# Nanobody variants against SpoVG

The starting design is a nanobody that lays its CDR3 loop along a strand of the target, the putative septation protein SpoVG from Bacillota.

Starting design: EVQLVESGGGLVQPGGSLTLSCAASGFTISNMYMAWYRQAPGKKRELVAGIFSKTRTLYMDSVKGRFTISRDNAKNSVYLQMNSLRAEDTAVYYCATYLNINPPKKGYVTLRLLWGQGTLVTVSS

Target: MNITDVRIRKVETDNRMKAIASITLDDCFVIHDLRVIQGDEHLFVAMPSRKTSTGEFKDIAHPINHDTRKELEQFVIKAYEEAE

Computed backbone of the complex, before any changes:
Amino acid sequence: MNITDVRIRKVETDNRMKAIASITLDDCFVIHDLRVIQGDEHLFVAMPSRKTSTGEFKDIAHPINHDTRKELEQFVIKAYEEAE
Amino acid sequence: EVQLVESGGGLVQPGGSLTLSCAASGFTISNMYMAWYRQAPGKKRELVAGIFSKTRTLYMDSVKGRFTISRDNAKNSVYLQMNSLRAEDTAVYYCATYLNINPPKKGYVTLRLLWGQGTLVTVSS
Repeated sequence: MNITDVRIRKVETDNRMKAIASITLDDCFVIHDLRVIQGDEHLFVAMPSRKTSTGEFKDIAHPINHDTRKELEQFVIKAYEEAE
Repeated sequence: EVQLVESGGGLVQPGGSLTLSCAASGFTISNMYMAWYRQAPGKKRELVAGIFSKTRTLYMDSVKGRFTISRDNAKNSVYLQMNSLRAEDTAVYYCATYLNINPPKKGYVTLRLLWGQGTLVTVSS
């Protein structure tokens, strides 16, 4: 499964959220609402989530292995860095 | 016309080395994200290594310490040095880039993956 498209929209906020992203997989499936978050030393990518009935947030889509996570984060972060 | 052309594939014995080359045409690779993918028989295409602007690199765990990605902006080319090759490294290797396909717009970017036709690497006794 290949990430074939990344779309980034930077947000101007006072908090750690720097951008909202969408990714397209194999030119046929889109995941919206990924978030670029400023961590203490590094950016990271949060997957789309929803609030459960107990008040917890659960990811509705996420990588299930380490290499897929690395590819997704690096691609999304690269797109963020190329945005003005 | 935007194009990536891979070369340097071939037959090599386990433990051997091979250098793959990727020539880009129709665009300049300076400051672009370049990557190598591979597809083994019966398997999906997977990322192998990537090189960001300014020599930042990324390797998948299966090749870390054995493969080295590099670039030569003057030759508009990207390379993959493969050492300590194993049978599991047998695959078609693809050079790839992510192109910004939209006009510049403040705060917005769309990147699209482009790759070439591939070069076959066979690791066999």

Numbering is sequential along each chain, with no antibody scheme. Binder G107, V109, L111 and L113 form backbone hydrogen bonds with target K10, I8, V6 and T4, respectively. Binder Y33, Y37, F52, R56, L58 and Y98 meet the target's helix between K70 and E81.

All structures here are computed, so read every effect on binding as a prediction rather than a measurement.

## Variant 1

Q: With V to E at position 109, is binding tightened or loosened?

A: Loosened, the prediction suggests. Binder V109 rests against target E82 and A83, where a glutamate might suffer charge repulsion, though no reliable pose emerges to confirm this. The starting design remains the current lead.

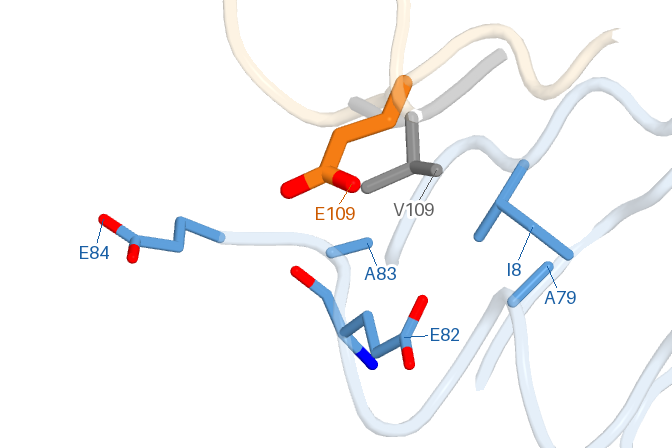
V to E at position 109, with the old side chain gray, the new one orange and target residues, including E82 and A83, blue. Throughout, dashed lines are the polar contacts of just the one model drawn; a bond that most other predictions lack is treated as absent in the text.

## Variant 2

Q: Do F to L at position 52 and V to L at position 109 cost any binding?

A: No, predicted binding holds. Binder L52 keeps the contacts with target Q74 and K78, while L109 adds target A79. Both leucines seem tolerated, but neither is carried forward.

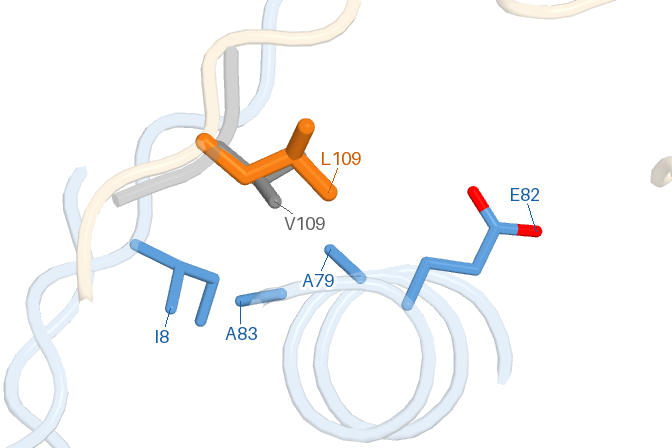
V to L at position 109, beside target A79, E82 and A83.

## Variant 3

Q: With L to Y at position 111, is binding increased, decreased or unchanged?

A: Decreased, as modelled. Binder L111 lies against target F75 and A79, a nonpolar spot that may be too tight for tyrosine. The variant cannot be placed with confidence and is dropped.

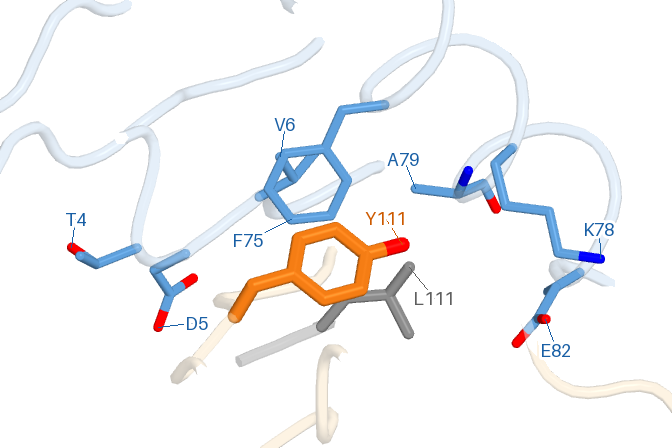
L to Y at position 111, laid onto the earlier pose near target V6, F75 and A79.

## Variant 4

Q: Suppose G to I at position 107 were present. Would the nanobody be a poorer binder?

A: Yes, it is predicted to be poorer, so glycine stays. Binder G107 pairs with the backbone of target K10. A branched side chain might hinder that pairing, but the variant's position on the target is uncertain.

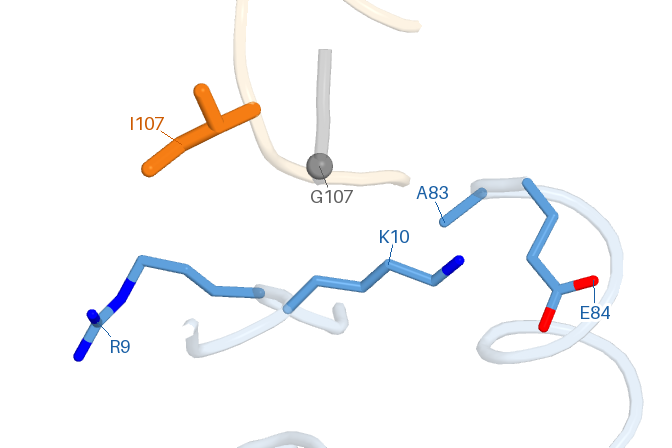
G to I at position 107, near target R9, K10 and A83.

## Variant 5

Q: Could Y to R at position 98 and G to N at position 107 cost the binder some grip?

A: No, the modelled grip stays about the same. Binder R98 still touches target F75, and N107 keeps the backbone bond to target K10 while adding a hydrogen bond to target E12. Binder R112 loses its salt bridge to target D5, possibly offsetting this. The current lead stands.

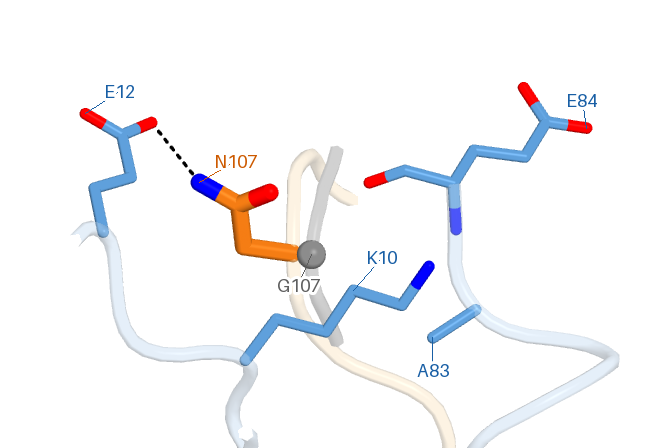
G to N at position 107, beside target K10 and E12.

## Variant 6

Q: Which way does affinity move with V to A at position 109?

A: Upward, by prediction. Alanine keeps the backbone bond to target I8 and the packing against E82 and A83, and binder L111 gains contact with target K78. The smaller side chain may let CDR3 settle closer to the helix. This becomes the current lead.

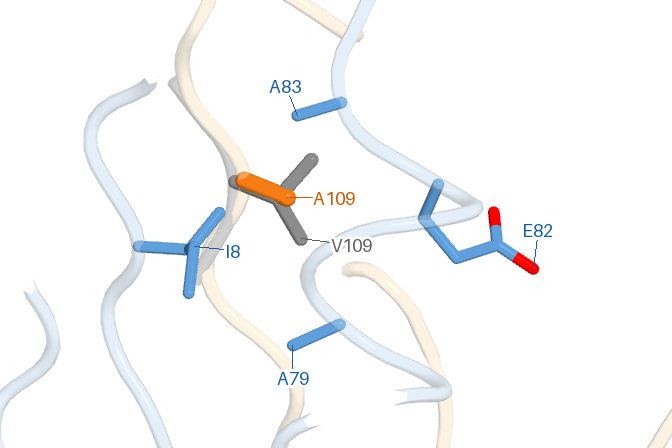
V to A at position 109, beside target I8, E82 and A83.

## Variant 7

Q: With Y to V at position 33 and N to R at position 100, is binding tightened or loosened?

A: Greatly tightened, as computed. Valine preserves tyrosine's contact with target K78. Binder N100 has no steady partner, whereas the longer arginine donates a hydrogen bond to the backbone of target E82. Binder R45 gains a backbone hydrogen bond to target N2, and binder T110 leaves target R7. Neither substitution can be credited alone, and both join the current lead.

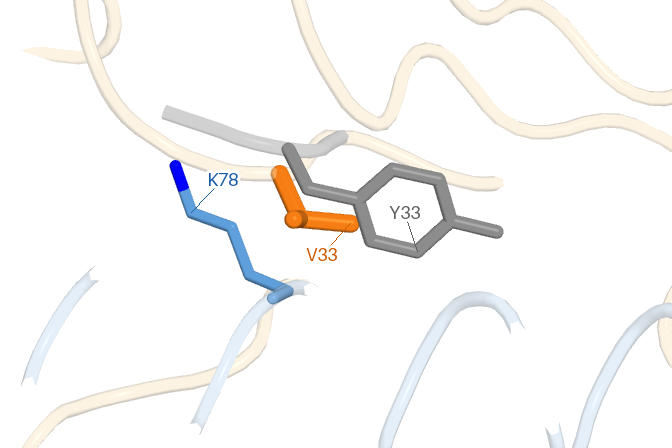
Y to V at position 33, beside target K78.

## Variant 8

Q: Do M to A at position 32 and Y to G at position 98 cost any binding?

A: No, they gain predicted binding. Position 32 has no steady target contact either way, and glycine gives up tyrosine's contact with target F75. Binder V33 now reaches that ring, and binder F52 and L58 gain contacts with target K78 and E71, although binder L111 leaves target E82. Removing bulk may let the surfaces fit better. Both substitutions are kept.

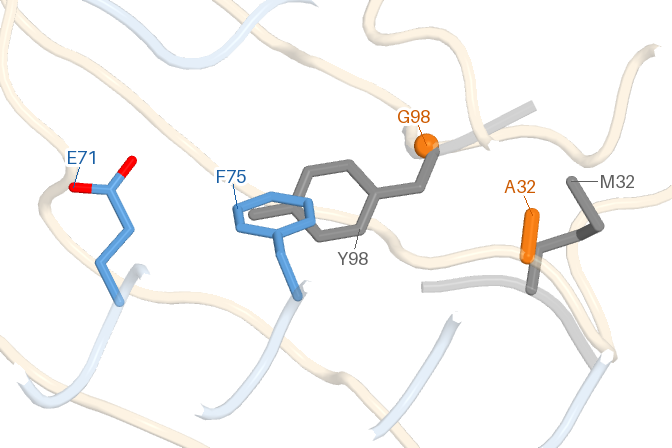
Y to G at position 98 and M to A at position 32, with target E71 and F75.

## Variant 9

Q: With R to Q at position 56 and Y to D at position 59, is binding increased, decreased or unchanged?

A: Decreased, by prediction. Binder R56 forms a hydrogen bond with target Q74 and a salt bridge with target E81, whereas neutral glutamine only rests against Q74. Aspartate loses tyrosine's faint contact with target D67. The missing salt bridge is a plausible cause, though not isolated. Neither substitution is kept.

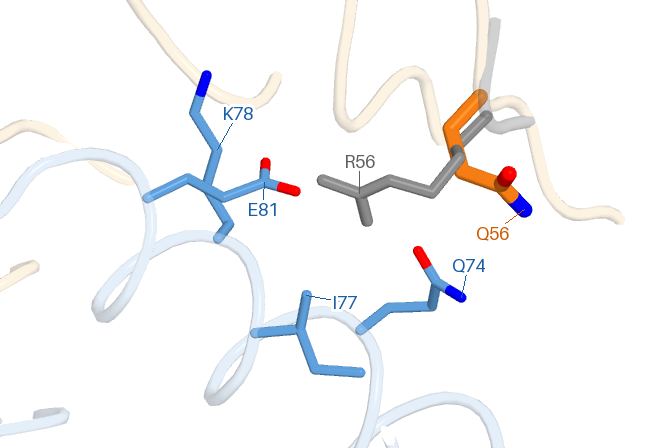
R to Q at position 56, near target Q74 and E81.

## Variant 10

Q: Suppose N to G at position 102 were present. Would the nanobody be a poorer binder?

A: No, it is expected to be better. Neither residue touches the target steadily, so contacts do not explain the gain, though glycine might ease a turn in CDR3. It joins the current lead.

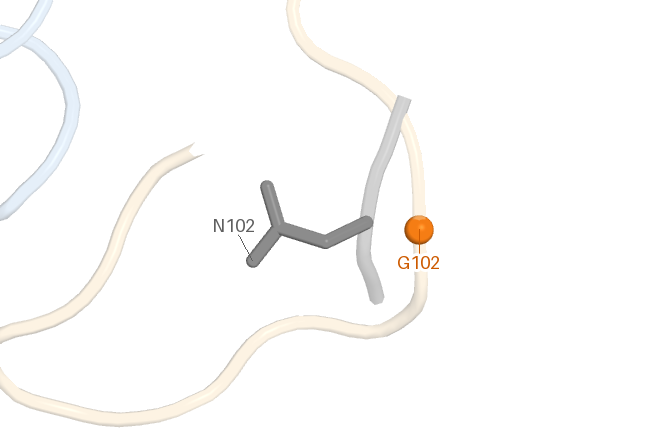
N to G at position 102, with no target residue close enough to draw.

## Variant 11

Q: Could L to N at position 58 cost the binder some grip?

A: No, the computed grip is much as before. In CDR2, leucine touches target K70 and E71, and asparagine only K70, suggesting that the extra packing matters little. The current lead is unchanged.

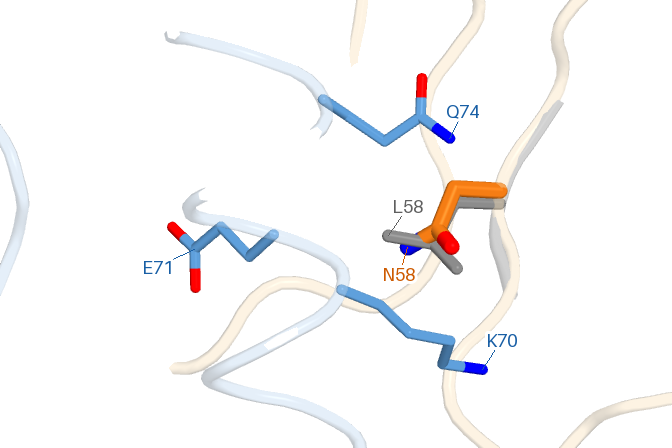
L to N at position 58, near target K70, E71 and Q74.

## Variant 12

Q: Which way does affinity move with L to N at position 58 and G to L at position 98?

A: Downward, as modelled. Binder N58 shifts to target Q74. Binder L98 meets target F75, which binder V33 no longer touches, and contacts with target N2 and I3 are lost. Since the asparagine alone is neutral, bulk at binder position 98 is the likelier cause. The pair is dropped.

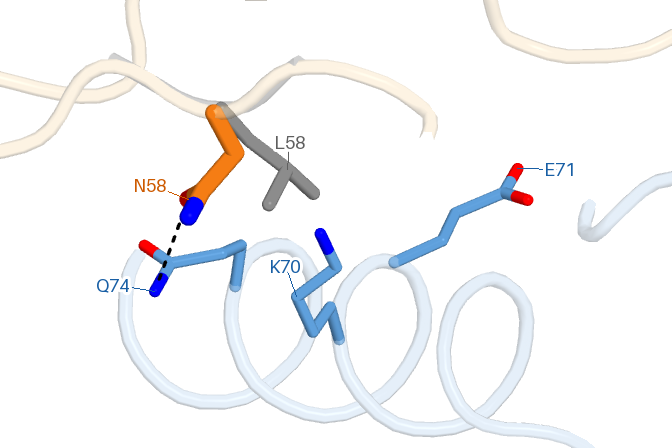
L to N at position 58 in the paired variant, near target K70, E71 and Q74.

## Variant 13

Q: With L to V at position 58, is binding tightened or loosened?

A: Seemingly neither, in the prediction. Valine trades target K70 and E71 for Q74, again suggesting a tolerant position. The current lead keeps leucine.

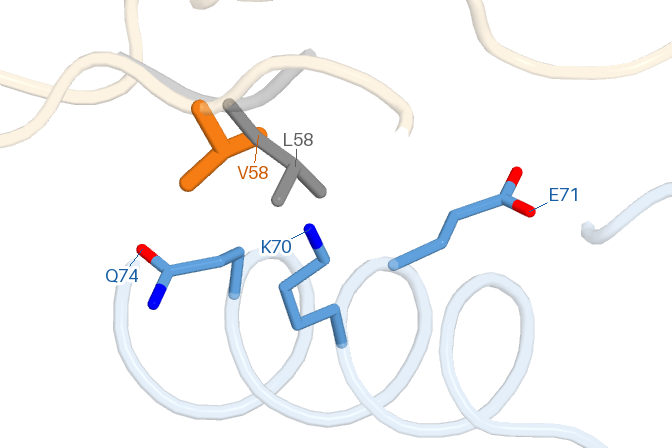
L to V at position 58, near target K70, E71 and Q74.

## Variant 14

Q: Does G to W at position 107 cost any binding?

A: Yes, much predicted binding is lost. In the current lead, G107 bonds to the backbones of both target K10 and A83. Tryptophan lies against target K10 and E12 but loses the A83 bond, perhaps because it crowds the space between strand and helix. Glycine stays.

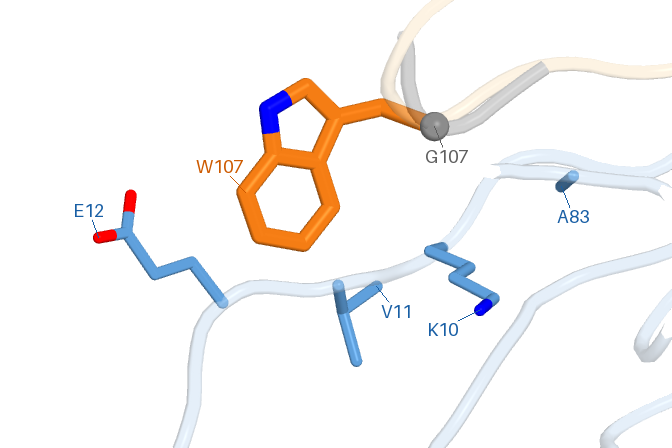
G to W at position 107, near target K10, E12 and A83.

## Variant 15

Q: With G to D at position 107 and A to S at position 109, is binding increased, decreased or unchanged?

A: Sharply decreased, as computed. Binder D107 swaps the backbone bond with target A83 for one with E84 and brings negative charge near target E12. Binder S109 bonds to the backbone of target A79 but stops touching E82. Repulsion and the burial of a polar group may both contribute. Neither substitution is kept.

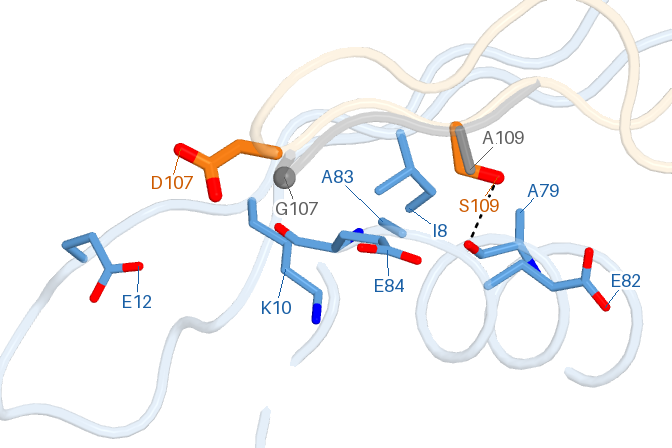
G to D at position 107 and A to S at position 109, near target K10, E12, A79 and A83.

## Variant 16

Q: Suppose S to R at position 30 were present. Would the nanobody be a poorer binder?

A: No, it is predicted to be about as good. This CDR1 position has no steady partner with either residue. Binder G107 loses its bond to target A83 without evident cost, so that bond alone seems dispensable. The current lead stands.

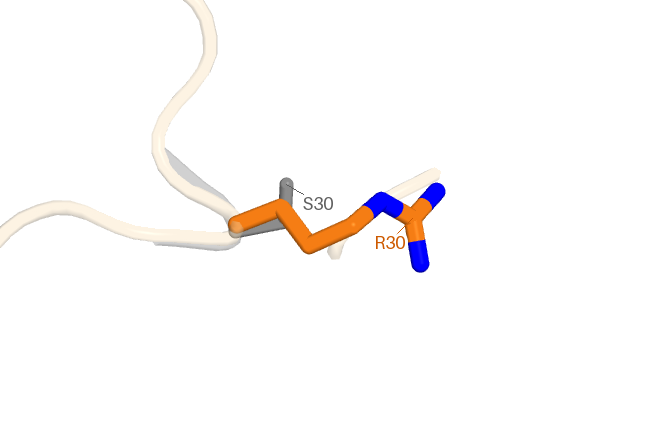
S to R at position 30, with no target residue close enough to draw.

## Variant 17

Q: Could A to W at position 109 cost the binder some grip?

A: Yes, the modelled grip loosens greatly. Tryptophan keeps the backbone bond to target I8 but shifts from E82 toward E84. Binder G107 loses both backbone bonds, and binder R100 no longer rests against target E82. The large ring probably pushes the loop away. Alanine stays.

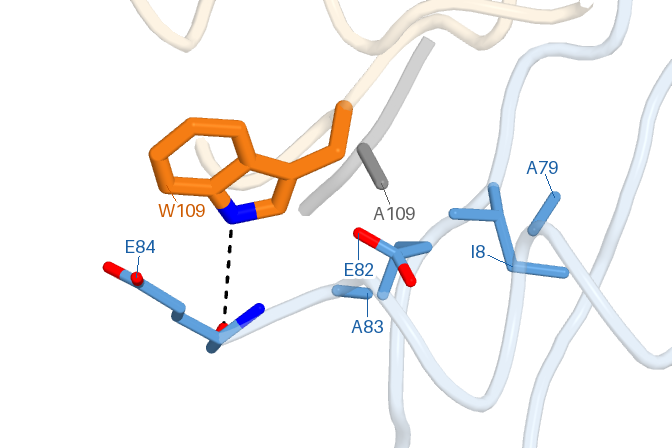
A to W at position 109, near target I8, E82, A83 and E84.

## Variant 18

Q: Which way does affinity move with L to G at position 113?

A: Steeply downward, by prediction. Binder L113 nestles against target I3, T4 and F75 while pairing with the backbone of T4. Glycine probably removes a hydrophobic anchor, though no dependable pose is available to show it. Leucine stays.

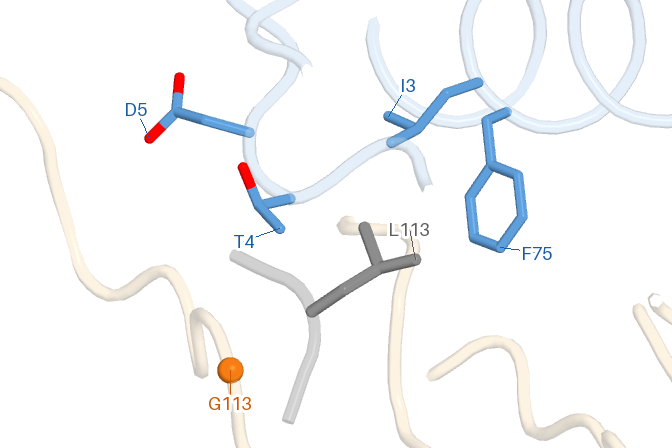
L to G at position 113, laid onto the earlier pose near target I3, T4 and F75.

## What the predictions favor

The best design is variant 10, predicted to bind far better than the start, with a confidently modelled interface. It carries M to A at position 32, Y to V at 33, Y to G at 98, N to R at 100, N to G at 102 and V to A at 109.

Final design: EVQLVESGGGLVQPGGSLTLSCAASGFTISNAVMAWYRQAPGKKRELVAGIFSKTRTLYMDSVKGRFTISRDNAKNSVYLQMNSLRAEDTAVYYCATGLRIGPPKKGYATLRLLWGQGTLVTVSS

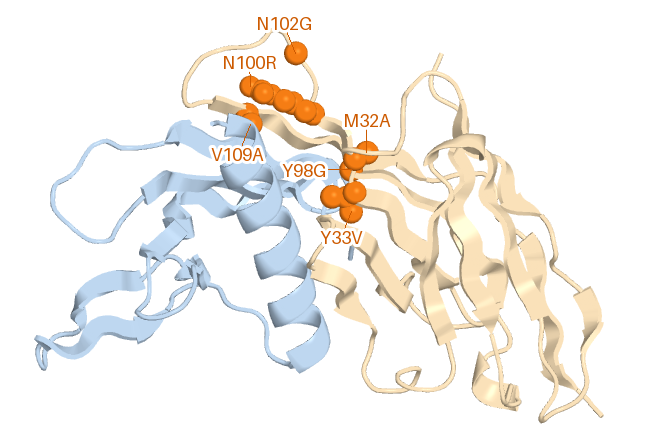
The final complex, with the target pale blue, the binder pale orange and side chains that differ from the start as orange spheres.

The predictions favor a CDR3 that pairs with the target's strand, using glycine at binder position 107, a small alanine at 109 and hydrophobic leucines at 111 and 113. Against the helix, they favor arginines at binder positions 56 and 100, reaching target E81 and E82, and valine at 33 with glycine at 98 near target F75, although this evidence comes from paired substitutions. Glycine at binder position 102 helps without steady contact, while 30 and 58 tolerate the replacements tried.

They disfavor isoleucine or tryptophan at binder position 107, tryptophan at 109, tyrosine at 111 and glycine at 113. Acidic side chains at 107 or 109, near the target's glutamates, also appear best avoided.